Researcher: The surface this nanobody covers is mostly strands, rich in hydrophobic side chains, with loops and a short stretch of helix at its margins. It belongs to a proteasome assembly chaperone 4-like protein from Mytilus, possibly just one domain of it.

The target sequence is: MATNDHEKEKSIGFQVHTFSEKLMDTQVFFQTILFDHGFFLWIGTSPAALGDLSLAMKTKYSQEPSTSTLFGTSDSPTTALAQRLAKKTSKQVFVGGNMNYNQLMLPLIEKRIGEEMKSHPGIYMQ

The starting nanobody is: EVQLVESGGGVVQPGGSLRLSCVASRIDSGVYFLAWYRQTPGNQRDWLATIINEILRLYADSVKGRFTVSRDNAKNTVYLQMNSLRPEDTALYYCRDLLGKYWGQGTLVTVSS

Folding the sequences together gives this model.
């Protein structure tokens, strides 16, 4: 069967996936932008802003992914979250946004991301 | 060992343009990410821009719409095109290897009449 010639040429490595959930009476928004070998995950509340940004990815030198904080504090929950996601997915992971994390919110956010990865493994795992 | 060499700085009038280059001296086939920062005296280095790929480019709010980051993989070079320059853009501009945590030496940009 011939391939469909009318399929629009997609931009390589650019797909956007959004989801949201109300956590502890706060509506939290998630936006994933795919690129070759990884993704950028924005986590935050309205109005949108980029208040921090971190990178994590595995290297050949360590079991734990390497991290870099582009801006924000190096002990930010964003950097730790990026590291855990890079370990789980084996992908290059940027995390940023305007989320005000606390001890109760961070586990809920991470649980929700885990649920999304299980539902859409093609986005996050391959 | 990686070395990063920035170039293209200079003196320019307000409203002018400059293009900065960052060349990575080490040749390897691995993936690395480069980012642009700038620093004024007495302040920390501020992140400006990161290119993830040809489509996904991230910018600090202070430079959105005026600065554009780009990459030439064949030359191991990342560029920062700076348009509509203002006196407050006067700074030492650095390239950073995000994973190796190396900084270049910086290139000075002065915006003045």
């Amino acid at each position: 069967m011939a391939t469909n010639d009318h399929e629009k040429e997609k931009s390589i490595g650019f797909q956007v996936h959004t989801f949201s959930e109300k956590l502890m009476d706060t509506q939290v928004f998630f936006q994933t932008i795919l690129f070759d070998h990884g993704f950028f995950l924005w986590i935050g509340t309205s109005p949108a802003a980029l208040g921090d940004l971190s990178l994590a990815m595995k290297t050949k030198y360590s079991q734990e992914p390497s991290t870099s904080t582009l801006f924000g504090t190096s002990d930010s929950p964003t950097t730790a979250l990026a590291q855990r996601l890079a370990k789980k997915t084996s992908k290059q992971v940027f995390v940023g946004g305007n989320m005000n994390y606390n001890q109760l919110m961070l586990p809920l956010i991470e649980k929700r991301i885990g649920e999304e990865m299980k539902s859409h493994p093609g986005i996050y795992m391959q | 060992e990686v070395q990063l060499v920035e170039s293209g700085g200079g003196v320019v009038q307000p409203g002018g343009s400059l293009r900065l280059s960052c060349v990575a001296s080490r040749i390897d086939s691995g993936v690395y990410f480069l980012a642009w920062y700038r620093q004024t005296p007495g302040n920390q280095r501020d992140w400006l821009a990161t290119i993830i790929n040809e489509i996904l480019r991230l910018y600090a709010d202070s430079v959105k719409g005026r600065f554009t980051v780009s990459r030439d993989n064949a030359k191991n070079t990342v560029y920062l095109q700076m348009n509509s320059l203002r006196p407050e853009d006067t700074a030492l501009y650095y390239c950073r290897d995000l994973l190796g945590k190396y900084w270049g030496q910086g290139t000075l940009v002065t915006v003045s009449s």

Modeller: All structures and binding effects here are model predictions, so experiments might show something different. Residues are numbered sequentially along each chain, without an antibody numbering scheme. Each variant is compared with the baseline, the best design up to that point.

Researcher: What does T50G do in CDR2?

Modeller: This variant is expected to be a much weaker binder. The binder's T50 rests against the target's L70, and glycine keeps no steady contact. The pose shifts: the binder's F33 moves onto L70 and leaves the target's L55 and Q92, while framework residue W47 loses the target's L53. The small threonine side chain probably helps seat its larger neighbours.

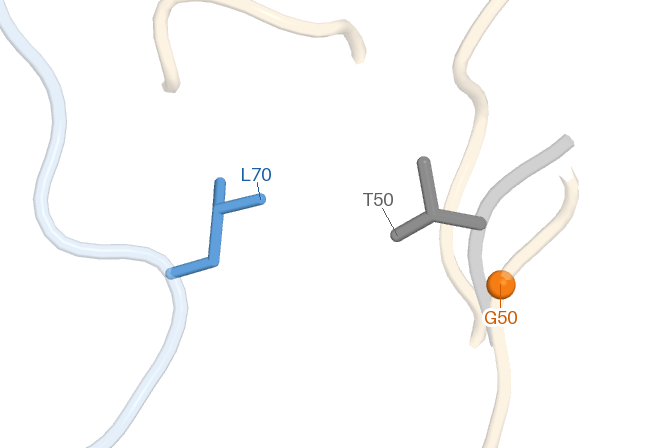
T50G near the target's L70, with the old side chain in gray, the new one in orange and target residues in blue. The close-ups each come from a single predicted structure, whose polar contacts are dashed; the text follows the consensus of the predictions, so the two can differ.

Researcher: And F33W, in CDR1?

Modeller: A much weaker binder is expected. The binder's F33 lies against the target's L55, M57, Q92 and F94. Tryptophan trades M57 for F35 and keeps the rest, and the binder's D28 gains a hydrogen bond to the target's Y61. Those contacts don't explain so large a drop, though the broader ring may fit the site less comfortably.

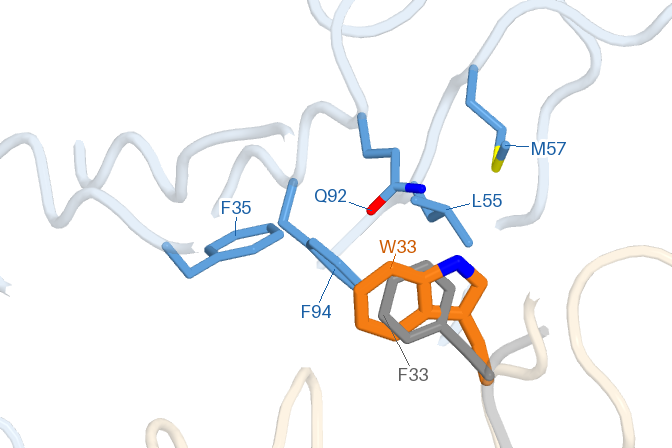
F33W with the target's F35, L55, M57, Q92 and F94.

Researcher: How does I55A in CDR2 compare?

Modeller: It is expected to bind about as well as the baseline, which stays as it is. Isoleucine touches the target's F14, in the helical stretch, and alanine still does. The extra carbons of isoleucine appear to add little.

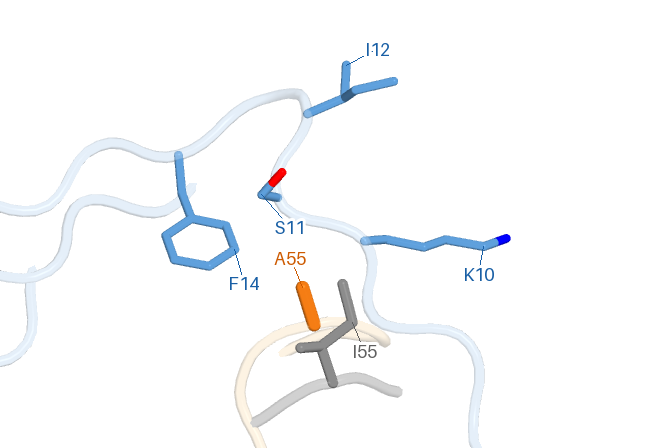
I55A beside the target's K10, S11, I12 and F14.

Researcher: What about L98G in CDR3?

Modeller: That substitution is expected to make a far weaker binder. The binder's L98 nestles against the target's L55 and L70, and its backbone hydrogen-bonds to S68. Glycine only grazes L55 and S68. Nearby, the binder's R96 trades its bond to the target's T69 backbone for one to S68. The binder's V31 replaces F33 against the target's Q92, and its L58 reaches the target's L50. These gains apparently cannot make up for a missing hydrophobic side chain and a more flexible backbone.

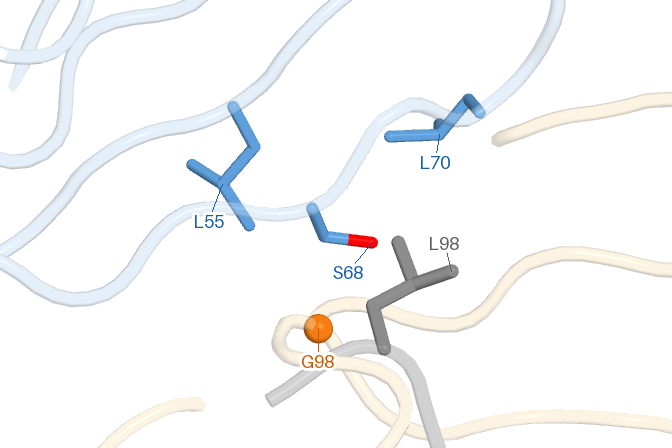
L98G with the target's L55, S68 and L70.

Researcher: What happens with I55Y?

Modeller: The variant is expected to be a stronger binder, and it becomes the baseline. Tyrosine keeps the contact with the target's F14 and extends to I12. Since alanine and isoleucine perform alike, the benefit probably comes from a ring that covers surface neither of them reaches.

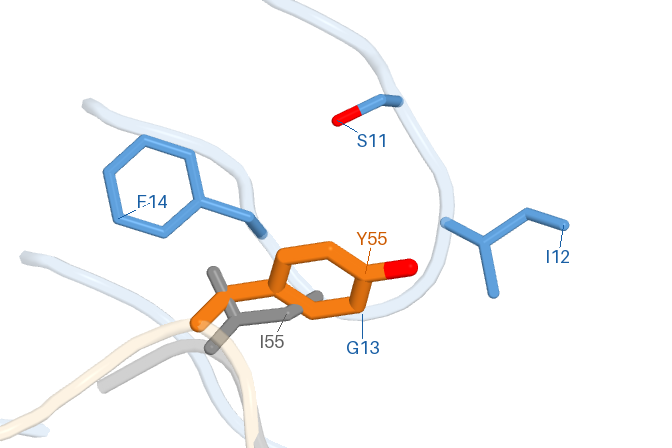
I55Y beside the target's S11, I12, G13 and F14.

Researcher: With Y55 in place, how does F33L fare?

Modeller: It is expected to be a much weaker binder. Leucine holds on to the target's L55 and F94 but loses M57 and Q92. It is hydrophobic like phenylalanine, but seems too small to span this patch. Together with the tryptophan result, that suggests a close size requirement.

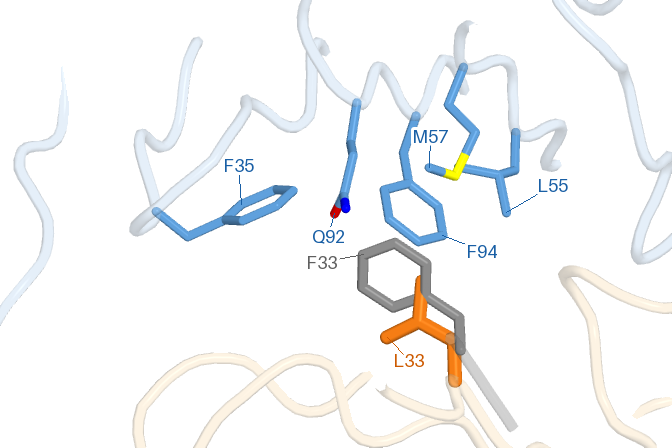
F33L among the target's F35, L55, M57, Q92 and F94.

Researcher: What is the prediction for L56R in CDR2?

Modeller: A far weaker binder is expected. In the baseline, the binder's L56 leans on the target's I33 and F35. The arginine variant cannot be placed reliably, so its contacts are unknown. A plausible cause is the cost of bringing a charge against these nonpolar strand residues.

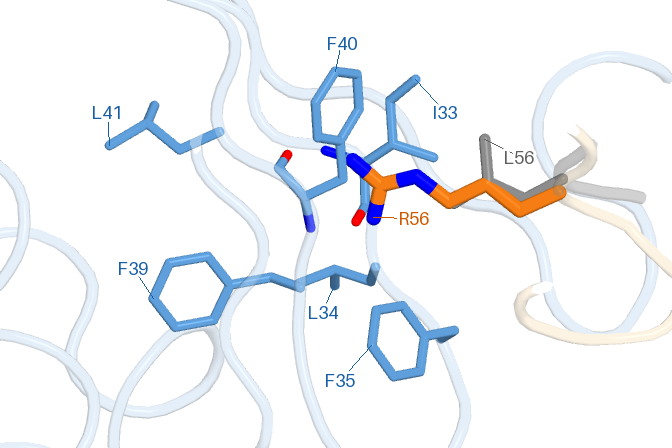
L56R laid onto the earlier design's pose, near the target's I33, F35 and F40.

Researcher: And L98T?

Modeller: This one is also expected to be a much weaker binder. No dependable binding arrangement emerges to compare with leucine's contacts at the target's L55, S68 and L70. Threonine is shorter and carries a hydroxyl, which may be poorly accommodated beside the target's leucines.

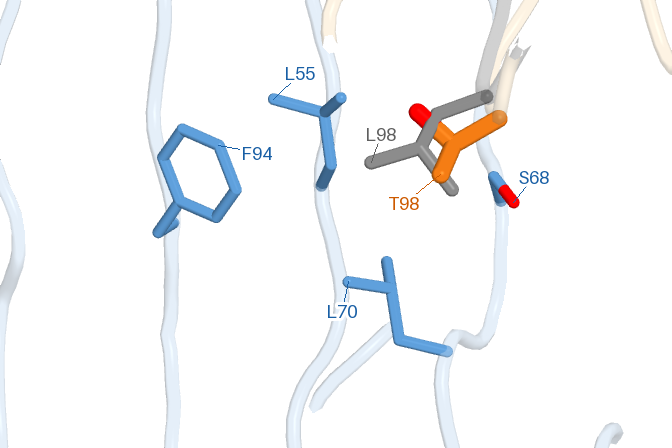
L98T with the target's L55, S68, L70 and F94.

Researcher: Does K101R in CDR3 change anything?

Modeller: It is expected to give a weaker binder. The binder's K101 hydrogen-bonds to the backbone of the target's T67, and arginine does the same. With both the charge and the bond preserved, the contacts leave the decline unexplained.

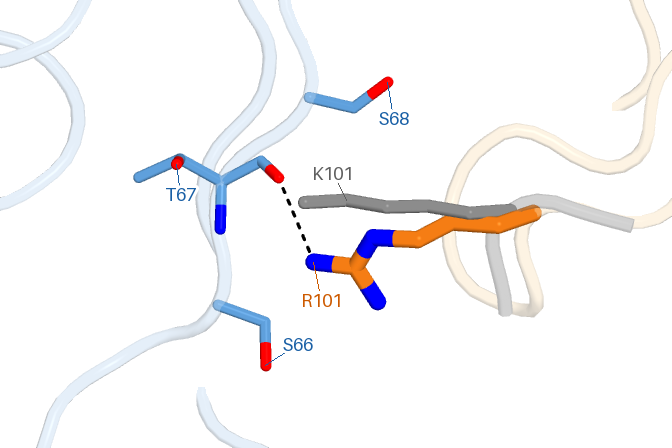
K101R alongside the target's S66, T67 and S68.

Researcher: What about F33D?

Modeller: Aspartate here is expected to produce a far weaker binder, and its position on the target is uncertain. The substitution removes the ring that covers the target's L55, M57, Q92 and F94 and puts a short, charged group in its place. Stripping water from a carboxylate is costly, and this largely nonpolar patch probably offers little in return.

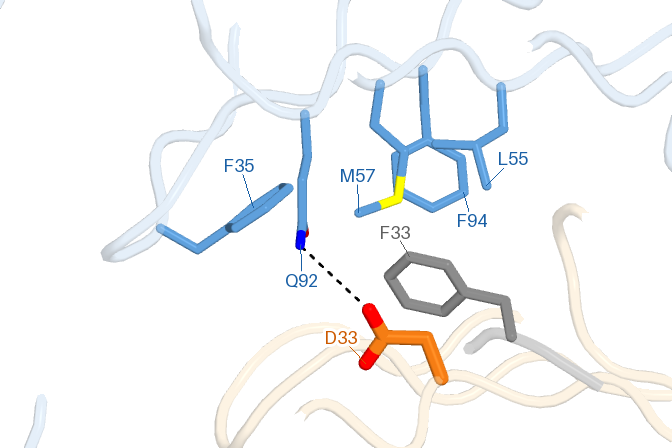
F33D with the target's F35, L55, M57, Q92 and F94.

Researcher: How does I52W do in CDR2?

Modeller: The variant is expected to be a much weaker binder. The binder's I52 tucks against the target's F35 and F94, whereas tryptophan yields no trustworthy model of the complex. Aromatic neighbours need not mean there is room for another ring, and this one may simply be too bulky.

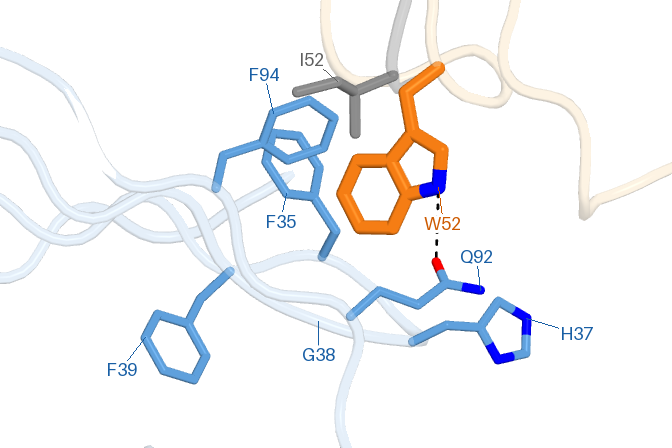
I52W near the target's F35, H37, Q92 and F94.

Researcher: And L98M?

Modeller: We expect a much weaker binder. Methionine keeps the backbone hydrogen bond to the target's S68 and lies against S68 and L70, but loses L55. Elsewhere, the binder's L56 picks up the target's F40. These modest changes don't readily account for the size of the drop. A longer, more flexible chain may fit poorly despite being hydrophobic.

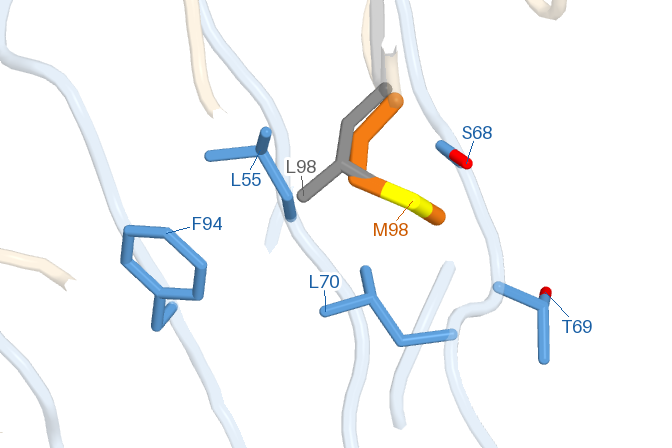
L98M with the target's L55, S68, T69, L70 and F94.

Researcher: What does I52Y give?

Modeller: It too is expected to be a far weaker binder. As with tryptophan, no convincing pose replaces the one in which isoleucine meets the target's F35 and F94. Both large rings fare badly, which suggests that this space suits a compact aliphatic side chain.

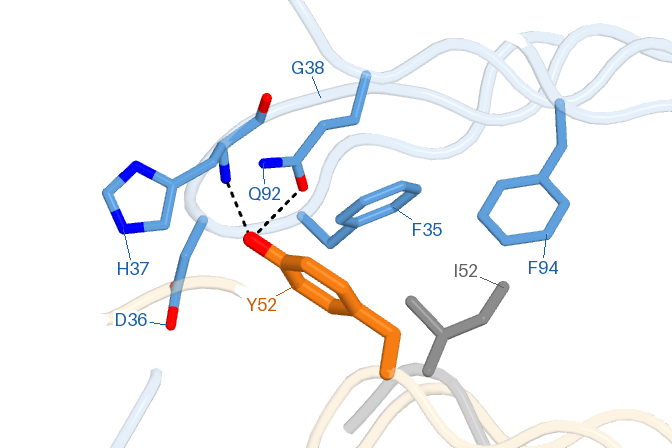
I52Y near the target's F35, D36, H37 and F94.

Researcher: How does L98V turn out?

Modeller: A stronger binder is expected, so V98 joins Y55 in the baseline. Valine keeps the backbone bond to the target's S68 and the contact with L70, while giving up L55. The binder's L99 now reaches the target's S66 and its K101 settles against S68, although its F33 loses the target's M57.

Valine and methionine both lose L55, so that loss alone cannot explain methionine's result. My inference is that a short, branched, nonpolar side chain lets CDR3 lie closer along the target strand. Threonine has a similar shape but is polar, methionine is long, and glycine offers nothing to pack.

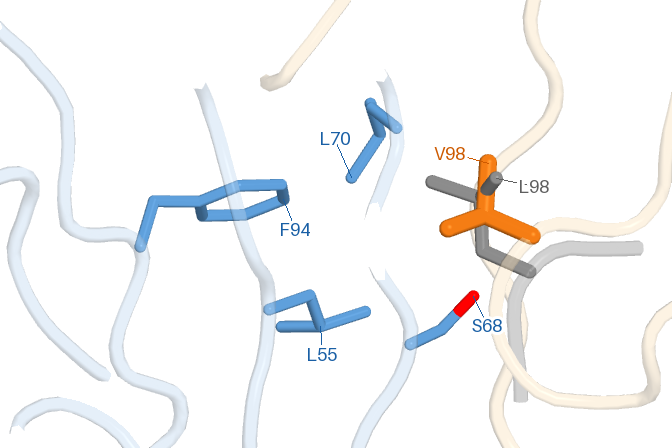
L98V with the target's L55, S68, L70 and F94.

Researcher: On that baseline, what does L58T do in CDR2?

Modeller: It is expected to make a much weaker binder. The binder's L58 sits against the target's F40 and L53, and with threonine the complex has no well-defined arrangement. A shorter, more polar side chain probably covers this hydrophobic spot poorly.

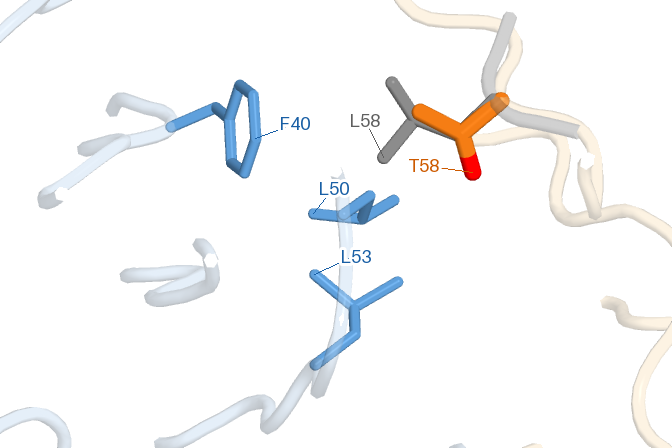
L58T laid onto the earlier design's pose, beside the target's F40, L50 and L53.

Researcher: And D28S, in CDR1?

Modeller: The variant is expected to be neither a stronger nor a weaker binder to any real degree, so the baseline keeps D28. Aspartate only brushes the target's loop residue Y61, and serine makes no lasting contact. This position seems peripheral to the interface.

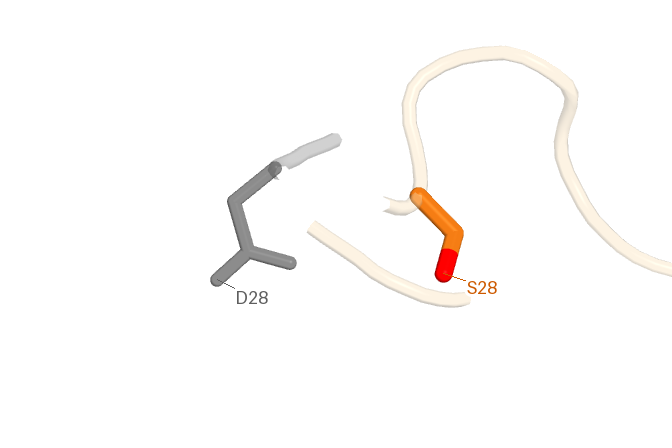
D28S with the old binder laid onto the new pose, and no target residue close enough to be drawn.

Researcher: What about L58I?

Modeller: A weaker binder is expected. Isoleucine still meets the target's F40 and L53, but over in CDR3 the binder's K101 loses its bond to the target's T67 backbone. Branching nearer the backbone may slightly alter how the nanobody sits. Threonine branches there too, and its larger penalty would fit the added loss of hydrophobic bulk.

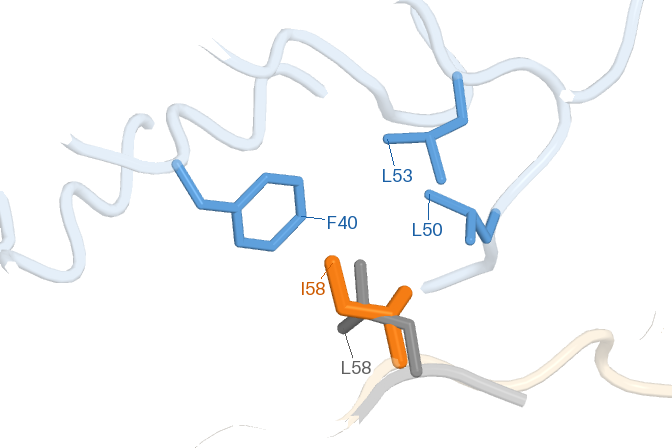
L58I beside the target's F40, L50 and L53.

Researcher: Which design comes out best overall?

Modeller: The one carrying I55Y and L98V. It is expected to be a much stronger binder than the starting nanobody, and its interface is predicted with confidence. In this model, the binder's Y55 rests on the target's G13 and F14.

Its sequence is: EVQLVESGGGVVQPGGSLRLSCVASRIDSGVYFLAWYRQTPGNQRDWLATIINEYLRLYADSVKGRFTVSRDNAKNTVYLQMNSLRPEDTALYYCRDVLGKYWGQGTLVTVSS

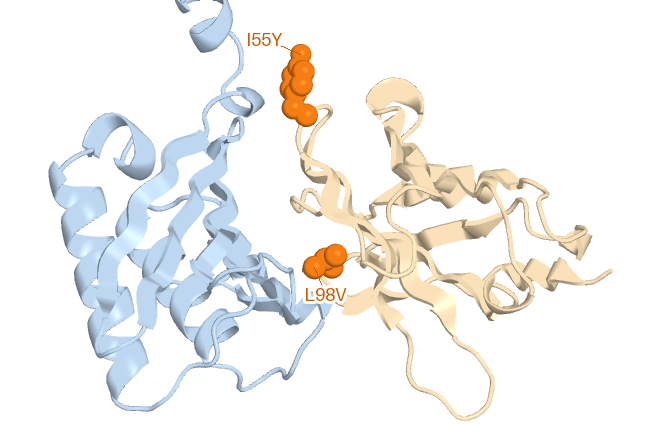
The whole final complex, with the target in pale blue, the binder in pale orange and side chains that differ from the start as orange spheres.

Researcher: So what does this target want from a binder?

Modeller: The predictions favor closely fitted, mostly hydrophobic side chains across its strands. On the binder, that means F33 against the target's L55, Q92 and F94, a compact I52 against F35 and F94, L56 against I33, and L58 against F40 and L53. The binder's T50 and a short, nonpolar V98 both meet the target's L70. At the margin, tyrosine is favored at binder position 55, beside the target's F14, while position 28 tolerates serine.

The binder's Y37, R96, V98 and K101 supply hydrogen bonds along the target's T67 to L70, with lysine preferred to arginine at 101. Its W47 covers the target's L50, L53, L70 and F71, and its L99 covers L55, M57 and S66. Y37, W47, R96 and L99 are never varied, so their importance is inferred from contacts alone.

The predictions argue against charge at binder positions 33 and 56, threonine at 58 and 98, glycine at 50 and 98, and large rings at 52. Even hydrophobic replacements, such as leucine or tryptophan at 33, isoleucine at 58 and methionine at 98, are expected to weaken binding, so shape appears to matter alongside hydrophobicity.